A nanobody against a Priestia helix-turn-helix regulator

The target is a helix-turn-helix transcriptional regulator from Priestia, possibly just one domain of the full protein.

Target sequence: MMNKTKKLYSYKRNEKLIQARKGRELTQKQTAAIFGTSRQYICQIERGERRPGPEFAEKLAKFFAMSVQDLR

Starting nanobody (VHH): QVKLEESGGGLVQAGGSLRLSCAASERSSRILAMAWFRQAPGAEREFVAVIYWRVDFTYYADSVKGRFTISRDNAKVTVYLQMNNLKREDTAVYFCAVQVTPGYFLDPKEYDYWGQGTQVTVSS

Folding the sequences together gives this model.
């Protein structure tokens, strides 16, 4: 059985999203403000702790020129 | 629905300065970002600068960084472009654009409303 503690604390970072945000010189706070959401939510999405819902994933994908599949 | 009125264009010598203005007819509560684009004869419309309304964020094209400054006046719902050290290659029609929905700020197709443009001509 895989180590359950490692799974819970080793979420996969979304490096594509992180680099897309940094490439546009945006902080997580600025990104959150642009989309009308919290910095914490952006941070959780980037860490892989949460998945954006379909509608928000489409907005992020459009803004960052990413595929929706890379965000969900 | 949102009407944009640019002003401040004109003829200026290389090395000179101009200030462009763009007033929006919409309440600032609906505006996410305002940007400047420019188009030289026979060229595609190119991004110049963007300013966001509710977050402290600006972004500049590499070709204008350090020479141009974008700013805003929330009460007048107006964006400005201070253009210093102008070069012949800055000659273009300058367009103001507004986003009311999130989109990629470098892509002109992602802007909801556009002004009619103001001519900037830089001579030797």
């Amino acid at each position: 059985m895989m180590n359950k503690t490692k799974k819970l604390y080793s979420y996969k970072r979304n490096e594509k999203l992180i680099q897309a945000r940094k490439g546009r010189e945006l902080t997580q706070k600025q990104t959150a403000a642009i989309f009308g959401t919290s910095r914490q939510y952006i941070c959780q999405i980037e860490r892989g702790e949460r998945r954006p819902g379909p509608e928000f994933a489409e907005k992020l994908a459009k803004f960052f020129a990413m595929s929706v599949q890379d965000l969900r | 629905q949102v009407k944009l009125e640019e002003s401040g264009g004109g003829l200026v010598q290389a090395g000179g300065s101009l200030r462009l203005s763009c007033a929006a007819s919409e309440r600032s509560s609906r505006i996410l970002a305002m940007a400047w684009f420019r188009q030289a004869p026979g060229a595609e419309r190119e991004f110049v600068a963007v300013i966001y309304w509710r977050v402290d964020f600006t972004y500049y094209a590499d070709s204008v960084k350090g020479r141009f400054t974008i700013s805003r006046d929330n009460a007048k719902v107006t964006v400005y472009l201070q253009m210093n050290n102008l070069k012949r290659e800055d000659t273009a029609v300058y367009f103001c654009a507004v986003q009311v929905t999130p989109g990629y700020f470098l892509d002109p197709k992602e802007y909801d409303y556009w002004g009619q443009g103001t001519q900037v001509t830089v001579s030797s």

The site spans helical target residues, including Arg24, Gln30, Ala33, Ile34, Phe35, Lys62 and Phe63, and the loop containing Glu25 and Leu26. The nanobody reaches it with its CDR2 and CDR3 loops. Numbering runs sequentially along each chain and follows no antibody scheme. Every structure and outcome here is computed, not measured. Each candidate is made from the running best, initially the starting design, and compared with it.

1. What happens with Tyr52→Asp and Tyr59→Leu together? In the binder's CDR2, Tyr52 rests against target Ile34 and Tyr59 against target Arg24. Result: This is a far poorer predicted binder, with no reliably placed complex. A charge beside hydrophobic Ile34 may be costly, as may losing the ring beside Arg24, but the effects cannot be separated.

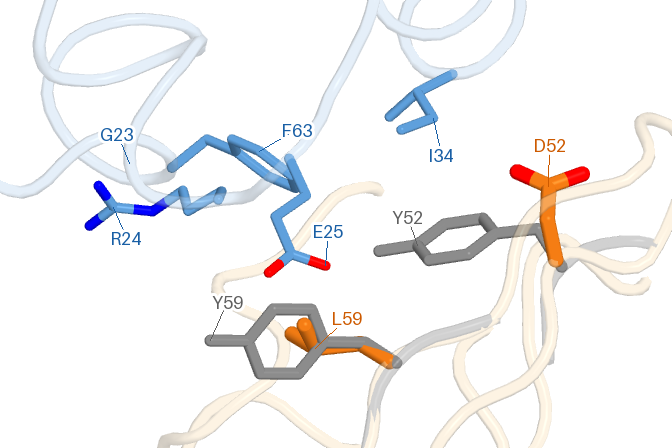
Tyr52→Asp and Tyr59→Leu laid onto the earlier pose near target Arg24 and Ile34, with old side chains gray, new ones orange and target residues blue. These views use one predicted model apiece and draw its polar contacts as dashes; only those that persist from model to model count as bonds in the text.

2. What does Tyr104→Thr do in CDR3? The binder's tyrosine lies against target Arg24 and Phe63. Result: The ranking is essentially unchanged, and the starting design stays. Thr104 only grazes Arg24, Lys62 and Phe63, while binder Val55 gains contact with target Ile34 and framework Lys65 forms a salt bridge with target Glu25. These gains may offset the lost ring.

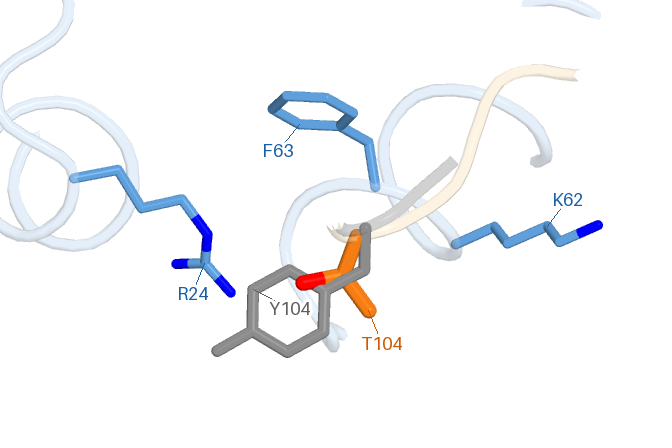
Tyr104→Thr beside target Arg24, Lys62 and Phe63.

3. How does Tyr104→His fare? It puts a smaller, more polar ring in place of the one touching target Arg24 and Phe63. Result: The candidate ranks lower, and its position on the target is uncertain. No dependable contacts explain why histidine does worse than threonine.

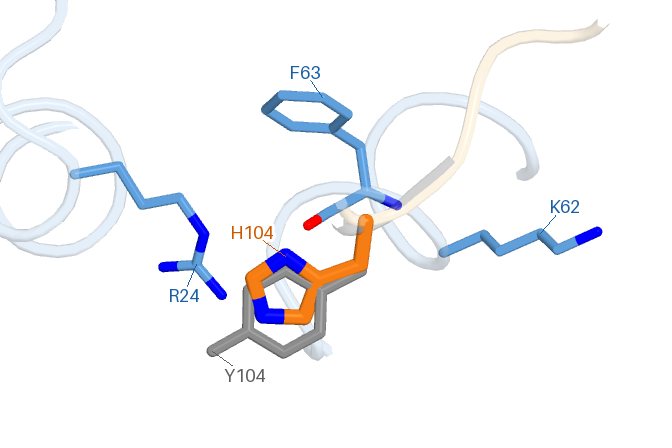
Tyr104→His laid onto the earlier pose, with target Arg24, Lys62 and Phe63.

4. What about Thr101→Ser with Tyr104→Gly? Both are in CDR3, where Thr101 has no lasting target contact and Tyr104 meets Arg24 and Phe63. Result: Predicted affinity rises, and this becomes the running best. Ser101 stays off the target, and Gly104 just brushes Lys62 and Phe63. Binder Val55 again reaches Ile34, and binder Lys65 pairs with Glu25, but those contacts brought no net gain in candidate 2. The loop may settle more easily, though neither mutation can be credited alone.

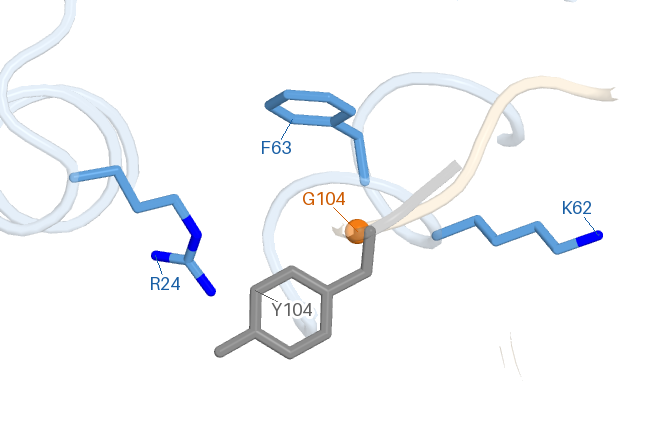
Tyr104→Gly with target Arg24, Lys62 and Phe63.

5. How does Tyr59→Arg affect CDR2? In the running best, this tyrosine lies along target Arg24 and Glu25. Result: Predicted affinity falls sharply, and the binder has no trustworthy placement. Arginine could in principle pair with Glu25, but it removes the ring and brings a positive charge near Arg24, a plausible double cost.

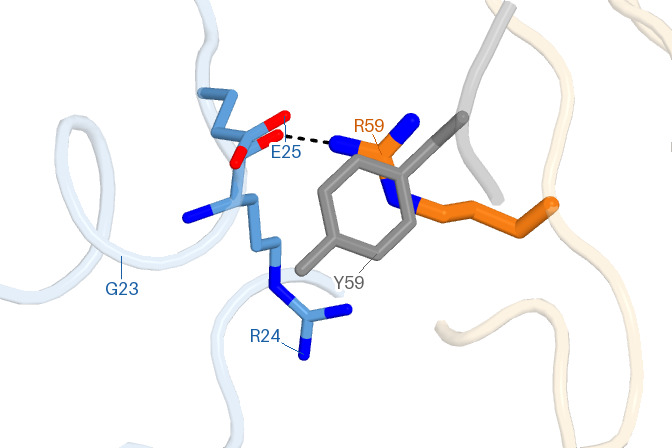
Tyr59→Arg near target Gly23, Arg24 and Glu25.

6. What follows from Gly104→Trp? The binder's glycine makes only glancing contact with target Lys62 and Phe63. Result: The candidate comes out behind in the prediction. Trp104 reaches Arg24, but binder Val55 loses Gln30 and Ile34, and binder Phe105 loses Phe63. The large ring seems to gain its contact by disturbing others.

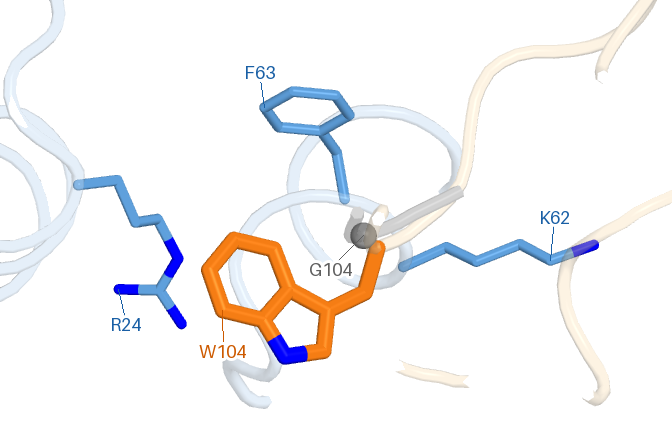
Gly104→Trp with target Arg24, Lys62 and Phe63.

7. What if Tyr52→His is paired with Phe105→Trp? Tyr52 in CDR2 touches target Ile34, and Phe105 in CDR3 sits against target Arg24 and Phe63. Result: The pair ranks far lower, and the prediction settles on no clear arrangement. Histidine may cover Ile34 less well, or tryptophan may be too large for its space.

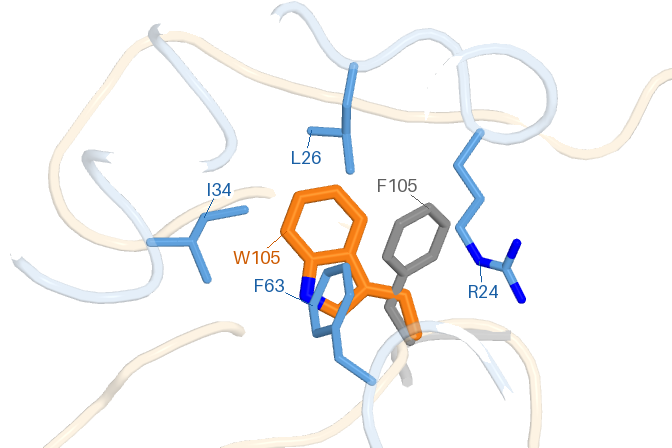
Phe105→Trp laid onto the earlier pose, with target Arg24, Leu26, Ile34 and Phe63.

8. What is the effect of Tyr59→Ser? The mutation keeps a hydroxyl but removes the binder's ring from beside target Arg24 and Glu25. Result: It is predicted to bind worse. Ser59 keeps no consistent contact with the target, probably because it is too short to span the gap.

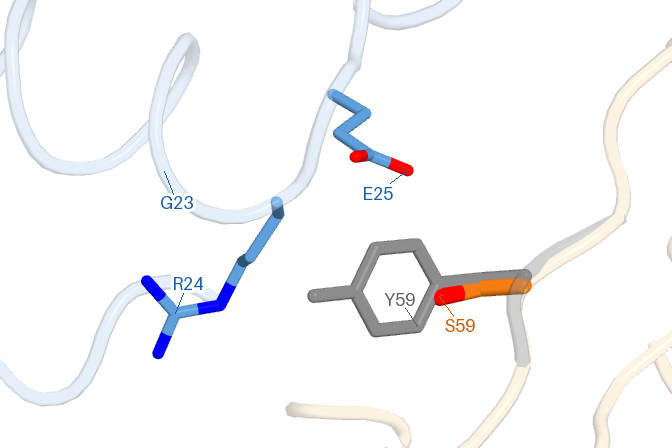
Tyr59→Ser with target Gly23, Arg24 and Glu25.

9. How does Gly104→Arg compare? A long, charged side chain replaces the binder glycine that skims target Lys62 and Phe63. Result: It comes out far behind in the prediction, without a dependable binding position. Repulsion from target Arg24 and Lys62 is a likely cause, perhaps along with crowding.

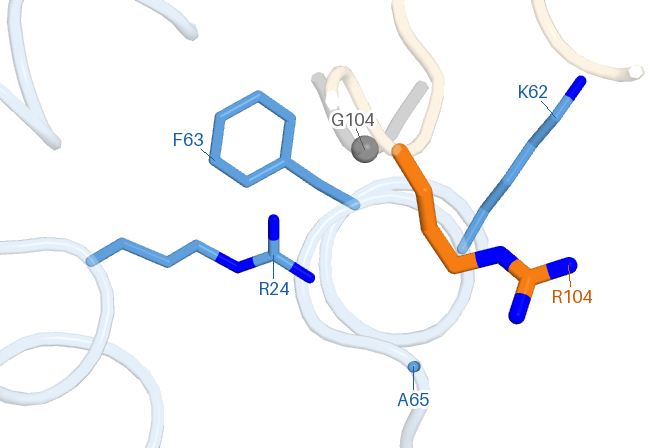
Gly104→Arg near target Arg24, Lys62, Phe63 and Ala65.

10. What does Tyr59→Leu do by itself? An aliphatic side chain replaces the binder's ring against target Arg24 and Glu25. Result: This is a poorer predicted binder. Leu59 hardly reaches Arg24. Binder Tyr52 picks up Phe63 and binder Phe57 picks up Ile34, but Phe57 loses Gln30. The backbone hydrogen bond between binder Asp56 and Gln30 also goes, as does the Lys65 salt bridge to Glu25. The tyrosine appears to help hold CDR2 in register.

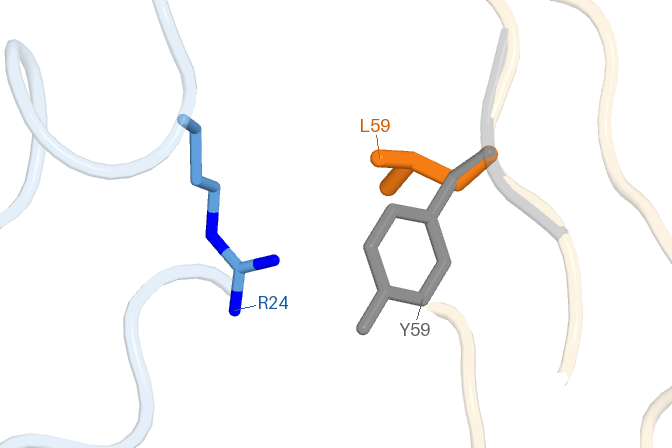
Tyr59→Leu beside target Arg24, with the old binder laid onto the new pose.

11. What happens with Glu110→Gln? This CDR3 glutamate lies against target Lys62 and forms a salt bridge with it. Result: The candidate ranks higher and becomes the running best. Gln110 keeps the contact with Lys62 but not the salt bridge. The contacts do not explain the gain, although exposed ion pairs often contribute little, and a neutral amide may be easier to shield from water.

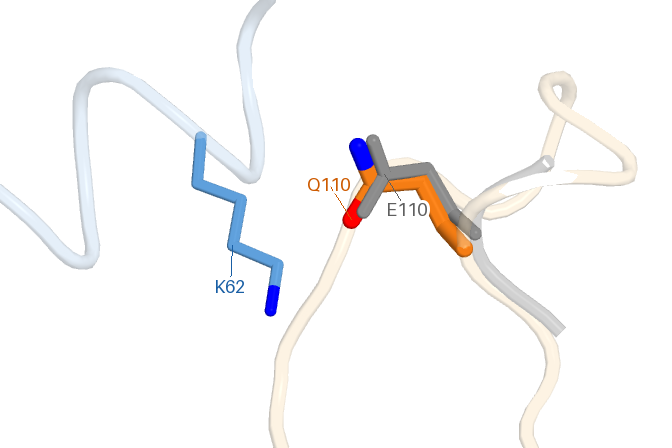
Glu110→Gln beside target Lys62.

12. How does Pro102→Leu change CDR3? The binder's proline rests against target Phe35. Result: It is predicted to bind better, and the mutation is carried forward. Leu102 touches both Phe35 and Phe63. Its longer, branched side chain probably buries more of this hydrophobic patch.

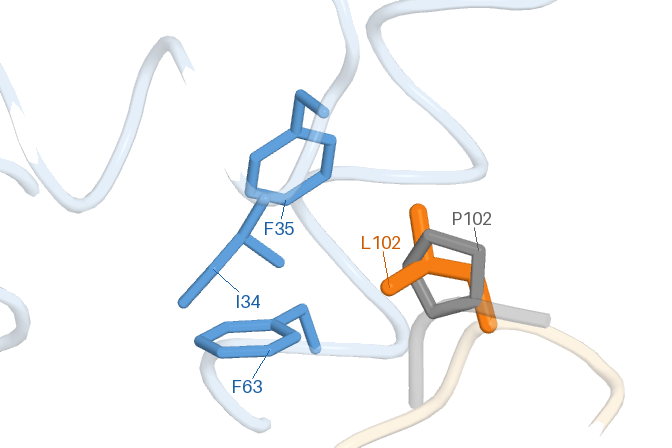
Pro102→Leu with target Ile34, Phe35 and Phe63.

13. What does Phe57→Thr do? This CDR2 phenylalanine sits against target Leu26 and Gln30. Result: Predicted affinity falls steeply, and no reliable complex emerges. A short, polar side chain presumably cannot replace the broad nonpolar surface that the ring offers Leu26.

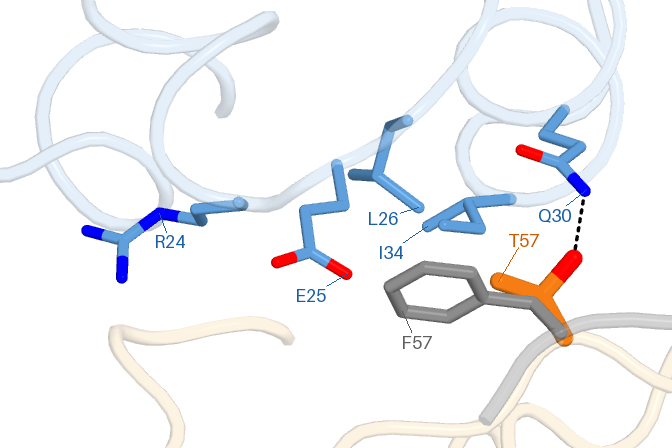
Phe57→Thr with target Arg24, Glu25, Leu26, Gln30 and Ile34.

14. How do Phe57→Leu and Tyr59→Arg fare together? Binder Phe57 contacts target Leu26 and Gln30. Binder Tyr59 lies along Arg24 and Glu25, and in the current running best it also hydrogen-bonds to the backbone of target Gly23. Result: The candidate ranks much lower, with its docking left unresolved. Tyr59→Arg was already very costly alone, so this says little about leucine at position 57.

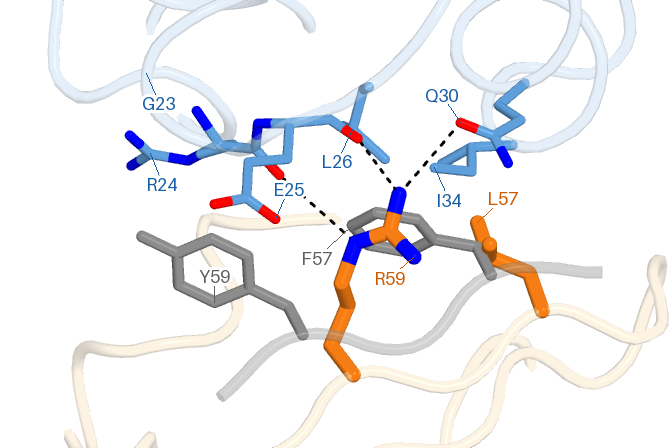
Phe57→Leu and Tyr59→Arg near target Gly23, Arg24, Glu25, Leu26 and Gln30.

15. What about Tyr59→Trp with Gln110→Leu? Binder Tyr59 engages target Gly23, Arg24 and Glu25, while binder Gln110 touches target Lys62. Result: This is a much poorer predicted binder. Trp59 still meets Arg24 and Glu25, and Leu110 still meets Lys62, but the Gly23 hydrogen bond is gone. Binder Phe57 loses Gln30 as binder Tyr52 gains Phe63. The larger ring may shift CDR2, though the leucine could share the cost.

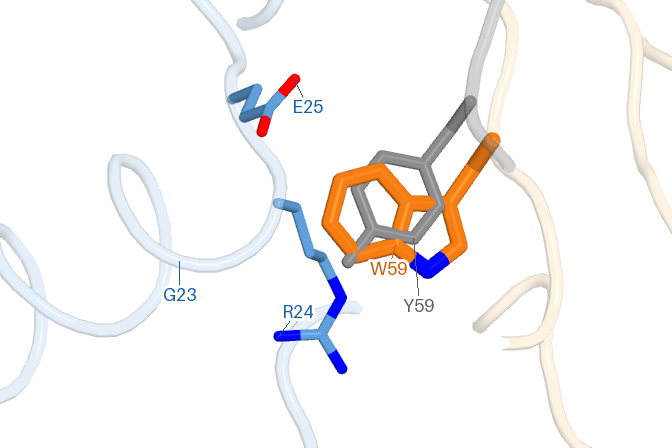
Tyr59→Trp with target Gly23, Arg24 and Glu25.

16. What follows from Asp56→Glu with Tyr59→Trp? In CDR2, Asp56 has a backbone hydrogen bond with target Gln30, and Tyr59 bonds to Gly23 while lying along Arg24 and Glu25. Result: The pair is predicted to bind far worse. Glu56 preserves its bond and Trp59 stays against Arg24 and Glu25, but the Gly23 bond disappears and binder Gln110 leaves Lys62. Tryptophan is the common suspect here and in candidate 15, although it is never tested alone.

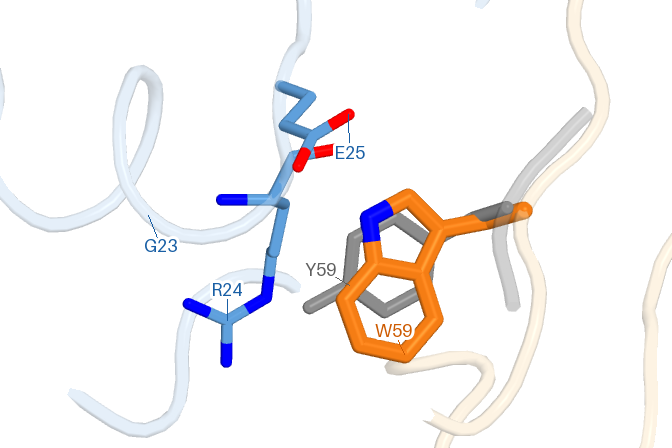
Tyr59→Trp shown against target Gly23, Arg24 and Glu25.

17. What is the effect of Tyr59→Ala with Phe105→Arg? Both binder rings touch target Arg24, with Tyr59 also reaching Gly23 and Glu25, and Phe105 reaching Phe63. Result: Predicted affinity falls a long way, and the binder cannot be placed with confidence. Arg24 loses two aromatic partners and gains a like-charged neighbor, so either mutation could be responsible.

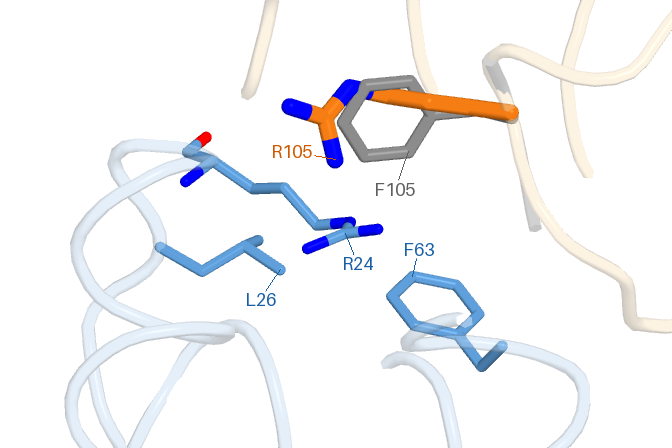
Phe105→Arg laid onto the earlier pose, with target Arg24, Leu26 and Phe63.

18. How do Val55→Pro and Tyr59→Phe act together? In CDR2, Val55 nestles against target Gln30, Ala33 and Ile34, while Tyr59 touches Arg24 and Glu25 and bonds to Gly23. Result: The candidate comes out behind in the prediction. Both new residues keep the nonpolar contacts, but Phe59 has no hydroxyl and the Gly23 bond is lost. Binder Asp56 and Phe57 also lose their contacts with Gln30. The missing hydroxyl, a backbone constrained by proline, or both may account for the drop.

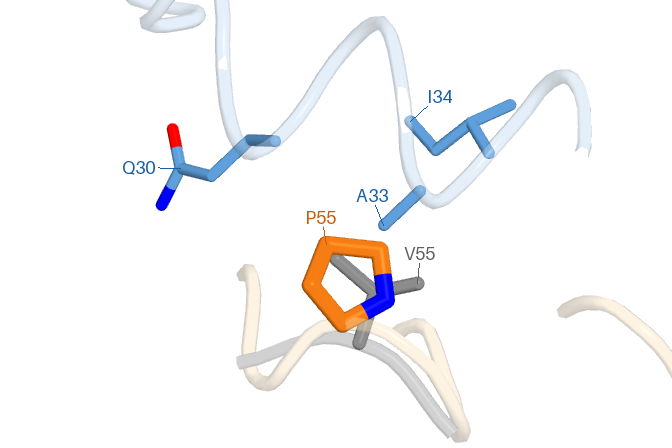
Val55→Pro with target Gln30, Ala33 and Ile34.

The overall best is candidate 12, which carries Thr101→Ser, Pro102→Leu, Tyr104→Gly and Glu110→Gln, all in CDR3. It ranks far higher than the starting design, and its interface is predicted with confidence.

Final sequence: QVKLEESGGGLVQAGGSLRLSCAASERSSRILAMAWFRQAPGAEREFVAVIYWRVDFTYYADSVKGRFTISRDNAKVTVYLQMNNLKREDTAVYFCAVQVSLGGFLDPKQYDYWGQGTQVTVSS

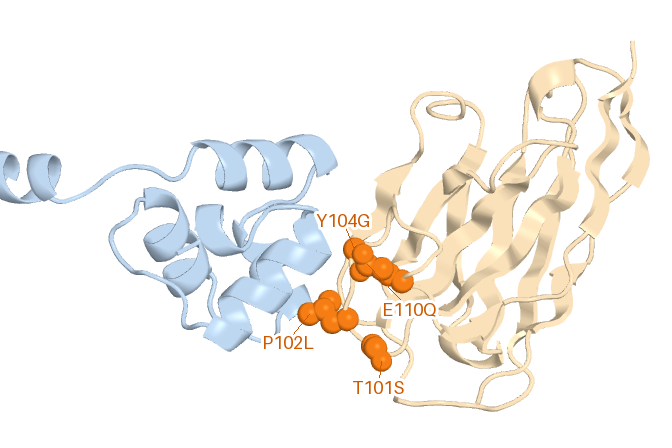
The final complex, with the target pale blue, the binder pale orange and the side chains that differ from the start as orange spheres.

What does this target want from a binder? In CDR2, the predictions favor keeping the original side chains. Tyr59 lies along target Arg24 and Glu25 and hydrogen-bonds to the Gly23 backbone, and every candidate that replaces it ranks lower. Phe57 supplies a large nonpolar surface for Leu26 and Gln30. Tyr52 and Val55 cover Ile34, and Asp56 has a backbone bond with Gln30, though these three are only changed alongside other mutations. Framework Lys65 adds a salt bridge to Glu25.

In CDR3, the predictions favor hydrophobic leucine at 102 against target Phe35 and Phe63, and neutral glutamine over glutamate at 110 beside Lys62. They favor glycine at 104, which arrives together with Ser101, over tryptophan or arginine. Phe105 remains against Arg24 and Phe63, although its replacements are never tested alone. The changes they disfavor are added positive charge near Arg24, a bulky replacement for Gly104, and loss of the rings at 57 and 59.